Mutating a nanobody against a bacterial coiled coil protein

The starting design is a 121-residue nanobody that lies against the helices of a coiled coil domain-containing protein from Pseudomonadota, using all three CDR loops and part of its framework.

Target sequence: MTDKEAYLQKMQAKLDEWDADINALKAKMSGASADAKIELNKQVESLESERNEMKQKYEELKSASGDAWKDMRDGMEAAWSRVADSFKKASDRFK

Starting nanobody: QVQLQESGGGLVQPGGSLRLSCAASGFDFSVDIFSWVRQAPGEGREWVSTIRLVLGRIYYADSVEGRFTIARDNVKNTLYLLMDSLKSDDTAVYYCARLDFPGGNFYPAYWGQGTQVTVSS

This is the structural model for those sequences.
Amino acid sequence: MTDKEAYLQKMQAKLDEWDADINALKAKMSGASADAKIELNKQVESLESERNEMKQKYEELKSASGDAWKDMRDGMEAAWSRVADSFKKASDRFK
Amino acid sequence: QVQLQESGGGLVQPGGSLRLSCAASGFDFSVDIFSWVRQAPGEGREWVSTIRLVLGRIYYADSVEGRFTIARDNVKNTLYLLMDSLKSDDTAVYYCARLDFPGGNFYPAYWGQGTQVTVSS
Repeated sequence: MTDKEAYLQKMQAKLDEWDADINALKAKMSGASADAKIELNKQVESLESERNEMKQKYEELKSASGDAWKDMRDGMEAAWSRVADSFKKASDRFK
Repeated sequence: QVQLQESGGGLVQPGGSLRLSCAASGFDFSVDIFSWVRQAPGEGREWVSTIRLVLGRIYYADSVEGRFTIARDNVKNTLYLLMDSLKSDDTAVYYCARLDFPGGNFYPAYWGQGTQVTVSS
């Protein structure tokens, strides 16, 4: 297995985790109150947007020639750390 | 009415432990996203930890990982922050916040009055 193939497997595992999380949120909507369904749908839409962005980057990396995938890997590693950054930014929005 | 109430703060020596509580009322605790955030005197707010309750996913700031633990009690509708190995840099008012995320960005929609933690010898 090449280093590129190993990294693609890591990305696919992450996409599978997001798909599982999306499905868990959708399953929780069954039997939820109207307000809870609205909140859960916001969470689903947010995760779907993040998953779709990663899927696009996965396909771009998979099709990359030579060593170009390594620069793309570095950009994706920064994107994966964004969850913590999102929470840090929220803390600045206290009024 | 939606309310969050923090408690459990106090004065503790370095190396000590505290358990903070965040009692939630007026919303469905089991589907929301909550954060602990702290503010030291004269400083901006610092993110500490987040839990996504439906997913059971927990995130910690690097400065507290390994020392702080977020936990929950769905029967009491209460979130906890277990703080171990406390240092003077942990001195702050600690807030619990329910997050919303309009436009894909997290925003603290509700928070309490805070509870003071002071780490001093």

Numbering runs sequentially along each chain and follows no antibody scheme. In CDR1, V31 rests on target K28, A36 and L40. In CDR2, L55 touches target D21 and L25, and R57 forms a salt bridge with that same aspartate. CDR3 reaches from target E39 and K42 across to R93. Binder W47, T50, Y59, L99 and F106 gather around target F87, while binder V37, R45, A97, P108 and W111 surround target F94. All structures here are predictions, and every effect on binding is computed from them rather than measured.

Q: How would you characterise the impact of R52→W/F106→W on the bound state?

A: It is predicted to be stabilised, and this candidate becomes the current lead. In CDR2, R52 only grazes target Q43 and L47, whereas W52 packs against both, reaches V83 and F87, and hydrogen-bonds to Q43. In CDR3, W106 keeps the contact with target F87 and the backbone hydrogen bond to R93, trading S86 for Q43 and a hydrogen bond to S46. Tryptophan offers a broad ring and a hydrogen-bond donor, which plausibly suits this partly polar, partly hydrophobic surface. Neither mutation can be credited alone.

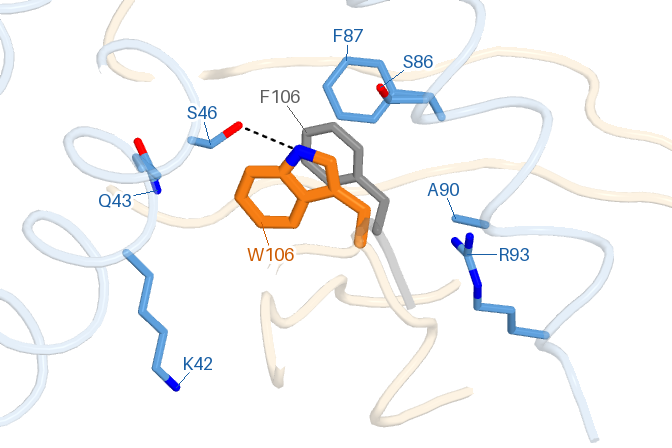
F106→W, with the old side chain gray, the new one orange, and target residues including Q43, S46, F87 and R93 blue. Here and below, any dashes link polar atoms that lie close in one sampled model; the text follows the consensus of the predictions, so the two can differ.

Q: If L55→Y/Y107→F were made, would you expect a stronger or weaker binder?

A: Much weaker, by prediction, so the current lead stays. Binder L55 lies on target D21 and L25, and Y107 in CDR3 on target R93. The candidate cannot be placed reliably on the target, so there are no new contacts to explain the loss.

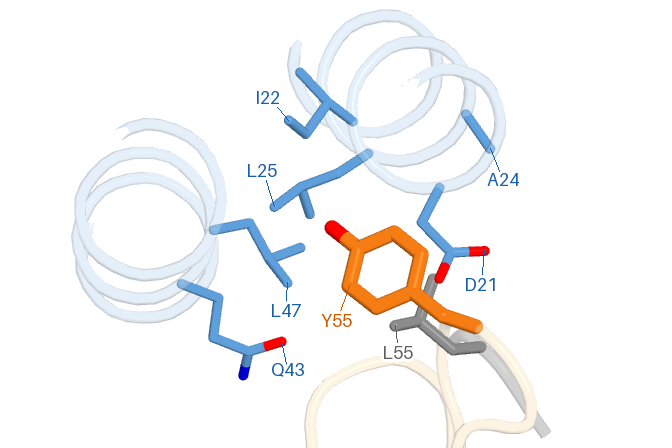
L55→Y beside target D21, I22, A24 and L25.

Q: Could F101→Y boost the binder's affinity for the target?

A: Yes, predicted binding improves, and Y101 is carried forward. In CDR3, F101 touches target K42, E45 and S46; the tyrosine keeps the last two in this model, while binder W106 loses its hydrogen bond to target S46. A hydroxyl may suit these polar surroundings, but the contacts do not account for the gain.

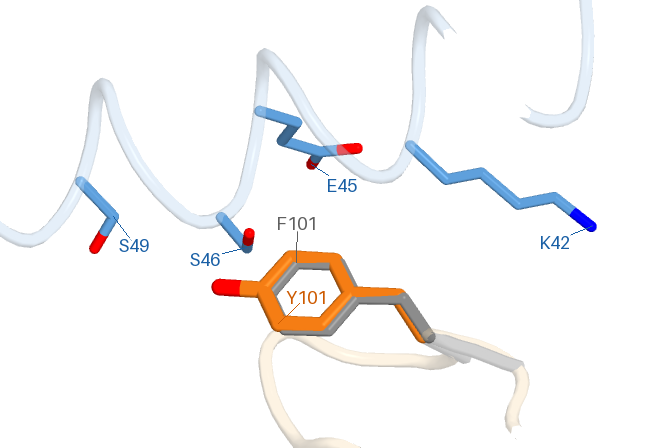
F101→Y with target K42, E45, S46 and S49.

Q: How does Y59→V/Y101→T stack up against the current lead on binding?

A: Far behind it in the prediction, and both mutations are dropped. Y59 in CDR2 covers target V83, A84 and F87, while valine touches F87 and K88. Binder T101 meets target K42 instead of E45 and S46, and contacts with target L40, S91 and R93 are lost elsewhere. Two small side chains probably cover too little of the surface the rings occupy.

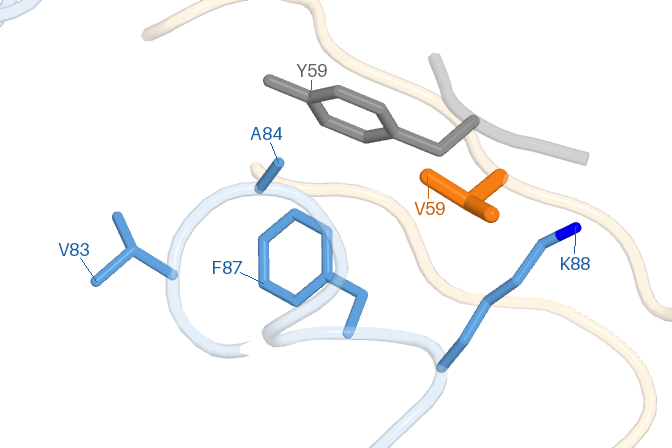
Y59→V with target V83, A84, F87 and K88.

Q: True or false: with V31→I/N105→E, the nanobody is expected to bind at least as well as the current lead.

A: True; it is predicted to bind better, and both mutations are kept. Binder I31 retains valine's packing on target K28, A36 and L40 and its backbone hydrogen bond to Q43, though not its contact with E39. In CDR3, N105 already touches target R93, and glutamate adds a salt bridge to it. That charge pair is a plausible source of the gain, but it is not tested alone.

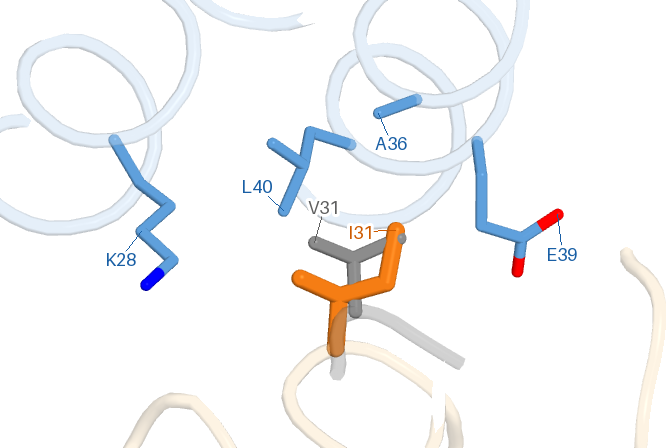
V31→I among target K28, A36, E39 and L40.

Q: What does L55→R/Y59→L do to the bound state?

A: The modelled bound state is greatly destabilised, and the current lead stands. Binder L55 packs against target D21 and L25, and binder Y59 against target V83, A84 and F87. Arginine might seem a natural partner for the aspartate, but no trustworthy arrangement of the complex emerges, leaving the cause open.

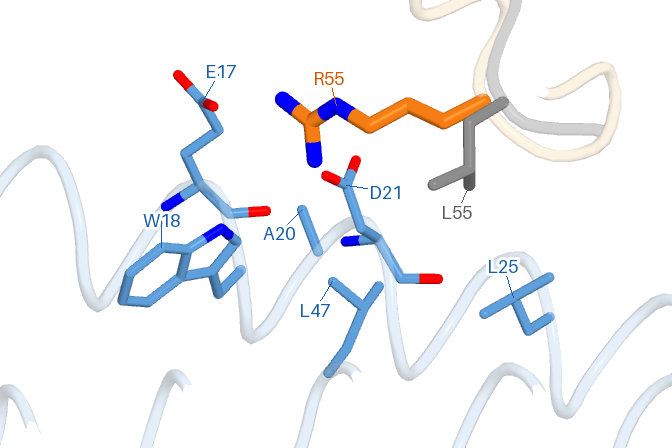
L55→R, laid onto the earlier design's pose, near target E17, D21 and L25.

Q: With Y101→R/P108→S, would you call the result a stronger or weaker binder?

A: Far weaker, as computed, so neither is kept. In the current lead, Y101 rests on target K42 and S46; arginine keeps only K42, bringing two positive charges together. P108 in CDR3 packs against target R93 and F94, whereas serine holds no lasting contact, and framework V37 also loses target S91 and F94. Both repulsion and looser packing could contribute.

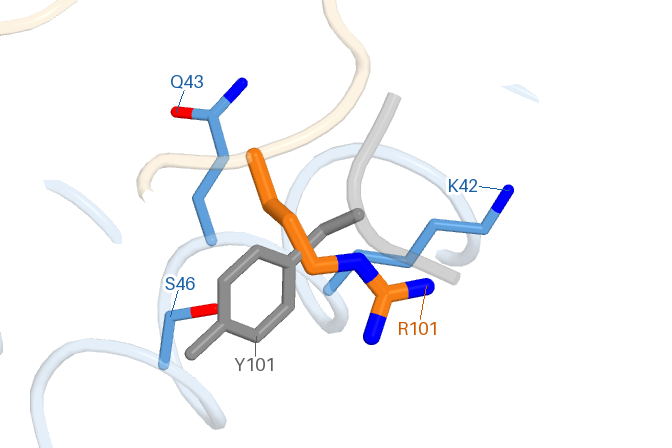
Y101→R, with the old binder laid onto the new pose, beside target K42, Q43 and S46.

Q: Could I31→A/W52→R raise affinity?

A: No, predicted binding falls sharply, and the candidate is set aside. Binder A31 keeps target L40 and the backbone bond to Q43 but gives up K28 and A36. Binder R52 still touches target L47 and gains a hydrogen bond to S46 and a salt bridge with E50, yet loses tryptophan's contacts with Q43 and F87. The new polar links apparently cannot repay the packing lost at the two sites.

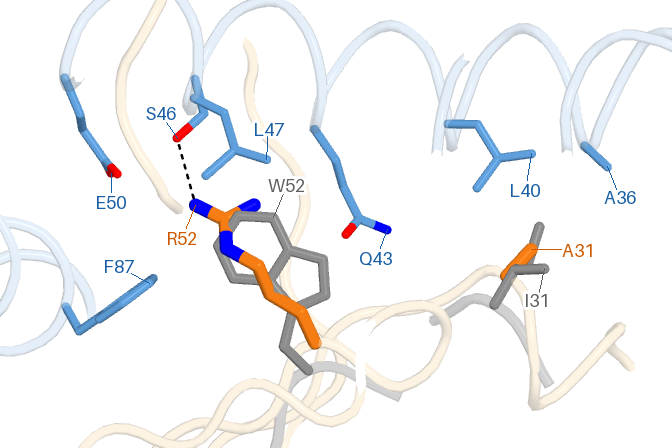
W52→R and I31→A with target A36, L40, Q43, S46, L47, E50 and F87.

Q: Where does D32→H/L55→Y stand against the current lead?

A: Far behind on predicted binding, so nothing changes. In CDR1, D32 has no steady partner, while histidine touches target E39. Binder Y55 keeps leucine's contacts and adds target L47 and a hydrogen bond to the D21 backbone. However, binder R57 loses a salt bridge with target E17, and binder A97 loses target F94. These losses may outweigh the gains, though the contacts do not clearly explain so large a drop.

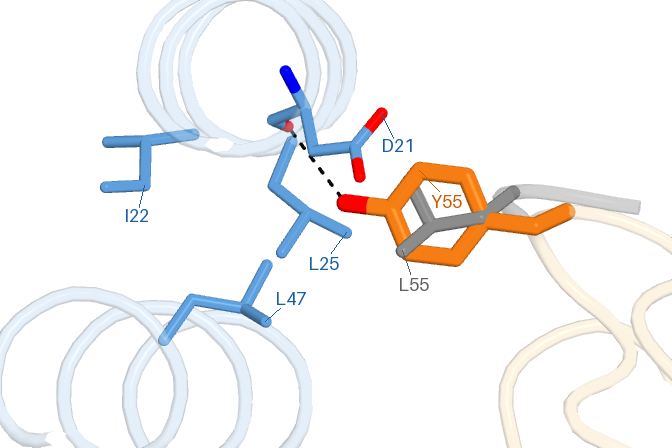
L55→Y with target D21, I22, L25 and L47.

Q: True or false: with W52→S/W106→F, the nanobody is expected to bind at least as well as the current lead.

A: False; it is predicted to bind much less well, and both tryptophans stay. Each packs against target Q43 and F87, and without them the model finds no dependable fit. The starting design does dock with F106, which casts some suspicion on the small serine, although this pair cannot separate the two effects.

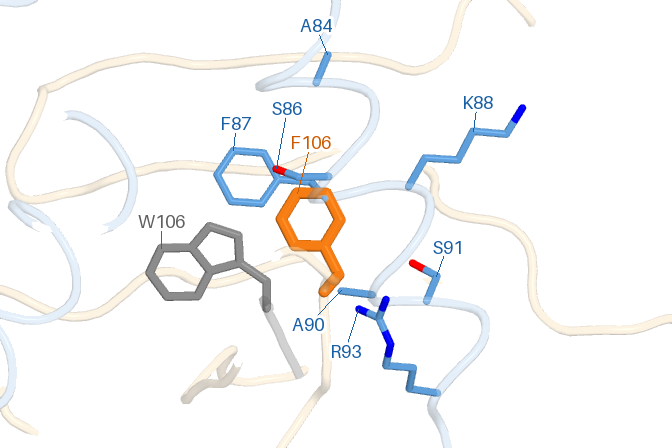
W106→F, laid onto the earlier design's pose, near target S86, F87, A90 and R93.

Q: How would you describe the effect of I33→T/V54→I on the bound state?

A: It is strongly destabilised in the prediction, and the current lead is retained. I33 in CDR1 touches target Q43 and F87, and V54 in CDR2 touches target L25. A polar threonine beside the phenyl ring, or crowding by isoleucine, could be responsible, but the candidate's placement is too uncertain to tell.

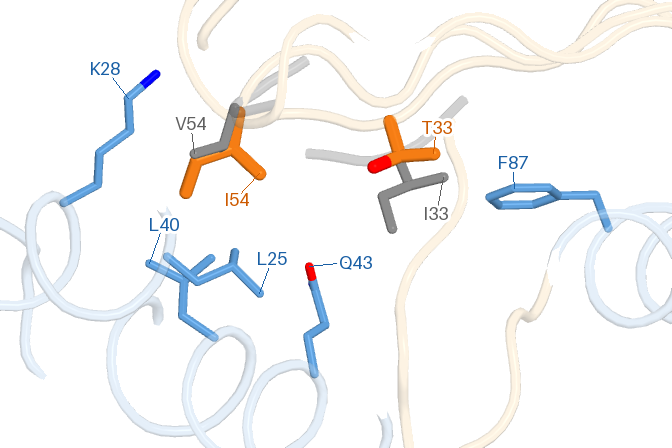
V54→I and I33→T with target L25, K28, L40, Q43 and F87.

Q: Would D28→E/I33→V give a stronger or weaker binder?

A: Stronger, by prediction, and this becomes the current lead. In CDR1, D28 makes no stable contact, and glutamate only brushes target A36. Binder V33 keeps isoleucine's hydrophobic contact with target F87 but lets go of Q43, as does binder W106. The contacts offer no clear reason for the gain.

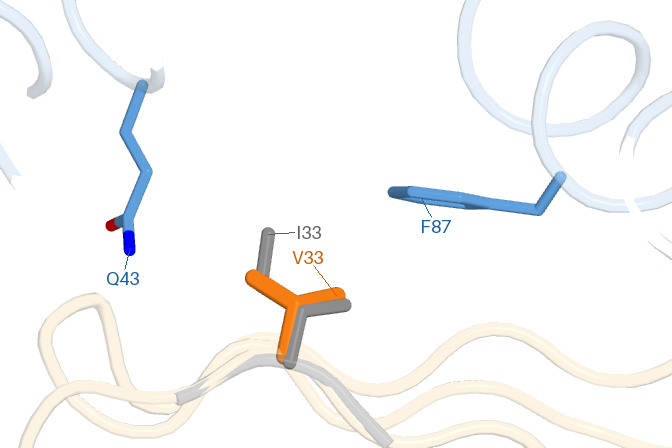
I33→V with target Q43 and F87.

Q: Could R98→A strengthen the binder's hold on the target?

A: No, binding is expected to drop steeply, so R98 stays. This CDR3 arginine only skims target E39 in the current lead, yet alanine leaves no convincing bound pose. So slight a contact does not explain the result. The arginine may support the loop's shape or offset the negative charge where binder D100 approaches target E39.

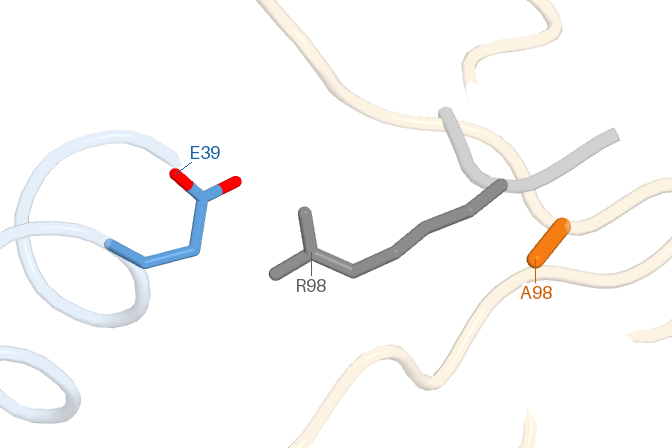
R98→A beside target E39.

Q: How does I31→M/W106→E compare with the current lead on binding?

A: It is computed to be far behind, and is discarded. Binder I31 fits against target K28, A36 and L40, and binder W106 against target S46 and F87. The new contacts cannot be modelled with confidence. Swapping a large ring for a charge beside target F87 is plausibly costly, but methionine may share the blame.

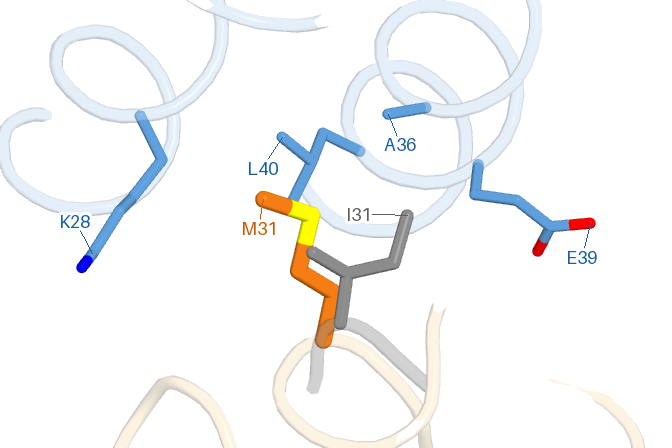
I31→M among target K28, A36, E39 and L40.

Q: True or false: with A97→D/L99→N, the nanobody is expected to bind at least as well as the current lead.

A: False; predicted binding is far poorer, and neither mutation is adopted. In CDR3, A97 packs against target F94 and L99 against target F87. Aspartate loses the first contact, asparagine hardly maintains the second, and binder V37 parts from target S91 and F94. These two rings seem to need nonpolar neighbours.

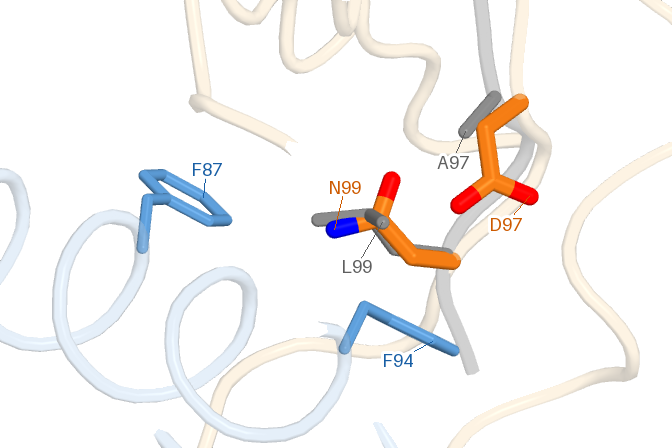
L99→N and A97→D with target F87 and F94.

Q: How does Y59→F/R98→N affect the bound state?

A: It is predicted to be greatly destabilised, so the current lead holds. Binder F59 keeps tyrosine's contacts with target V83, A84 and F87 and adds W80, while binder N98 loses the faint contact with target E39. Since R98→A alone is so damaging, losing the arginine is the likelier cause.

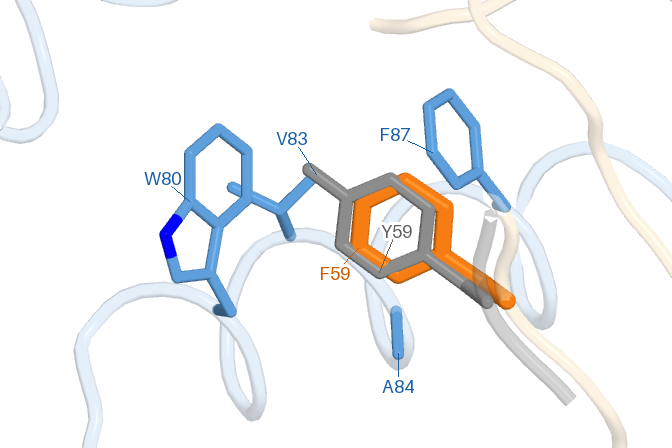
Y59→F with target W80, V83, A84 and F87.

The best design overall carries D28→E/V31→I/I33→V/R52→W/F101→Y/N105→E/F106→W. It is predicted to bind far better than the start, with a confidently modelled interface.

Final nanobody: QVQLQESGGGLVQPGGSLRLSCAASGFEFSIDVFSWVRQAPGEGREWVSTIWLVLGRIYYADSVEGRFTIARDNVKNTLYLLMDSLKSDDTAVYYCARLDYPGGEWYPAYWGQGTQVTVSS

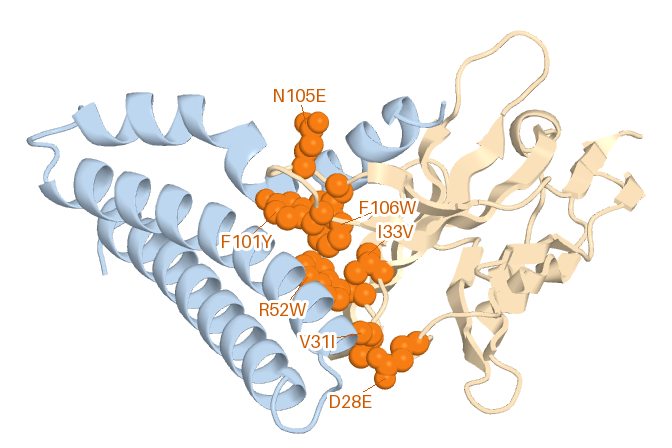
The whole final complex, with the target pale blue, the binder pale orange, and side chains that differ from the start as orange spheres.

Against this target, the predictions favor hydrophobic cover for its two phenylalanines: binder V33, W47, T50, W52, Y59, L99 and W106 around target F87, and binder V37, R45, A97, P108 and W111 around target F94. They favor tryptophans at binder positions 52 and 106 together, spanning from target F87 to Q43 and S46, along with tyrosine at binder position 101 and branched aliphatic side chains at 31, 33, 54 and 55. Complementary charges complete the interface, with binder R57 meeting target E17 and D21, binder D100 meeting target K42, and binder E105 meeting target R93. Binder R98 is worth keeping despite its slight contact.

The predictions disfavor small or polar replacements in the two hydrophobic clusters, tyrosine or arginine at binder position 55, and a positive charge beside target K42. Each of those cautions comes from paired mutations, so the share of any single change remains uncertain.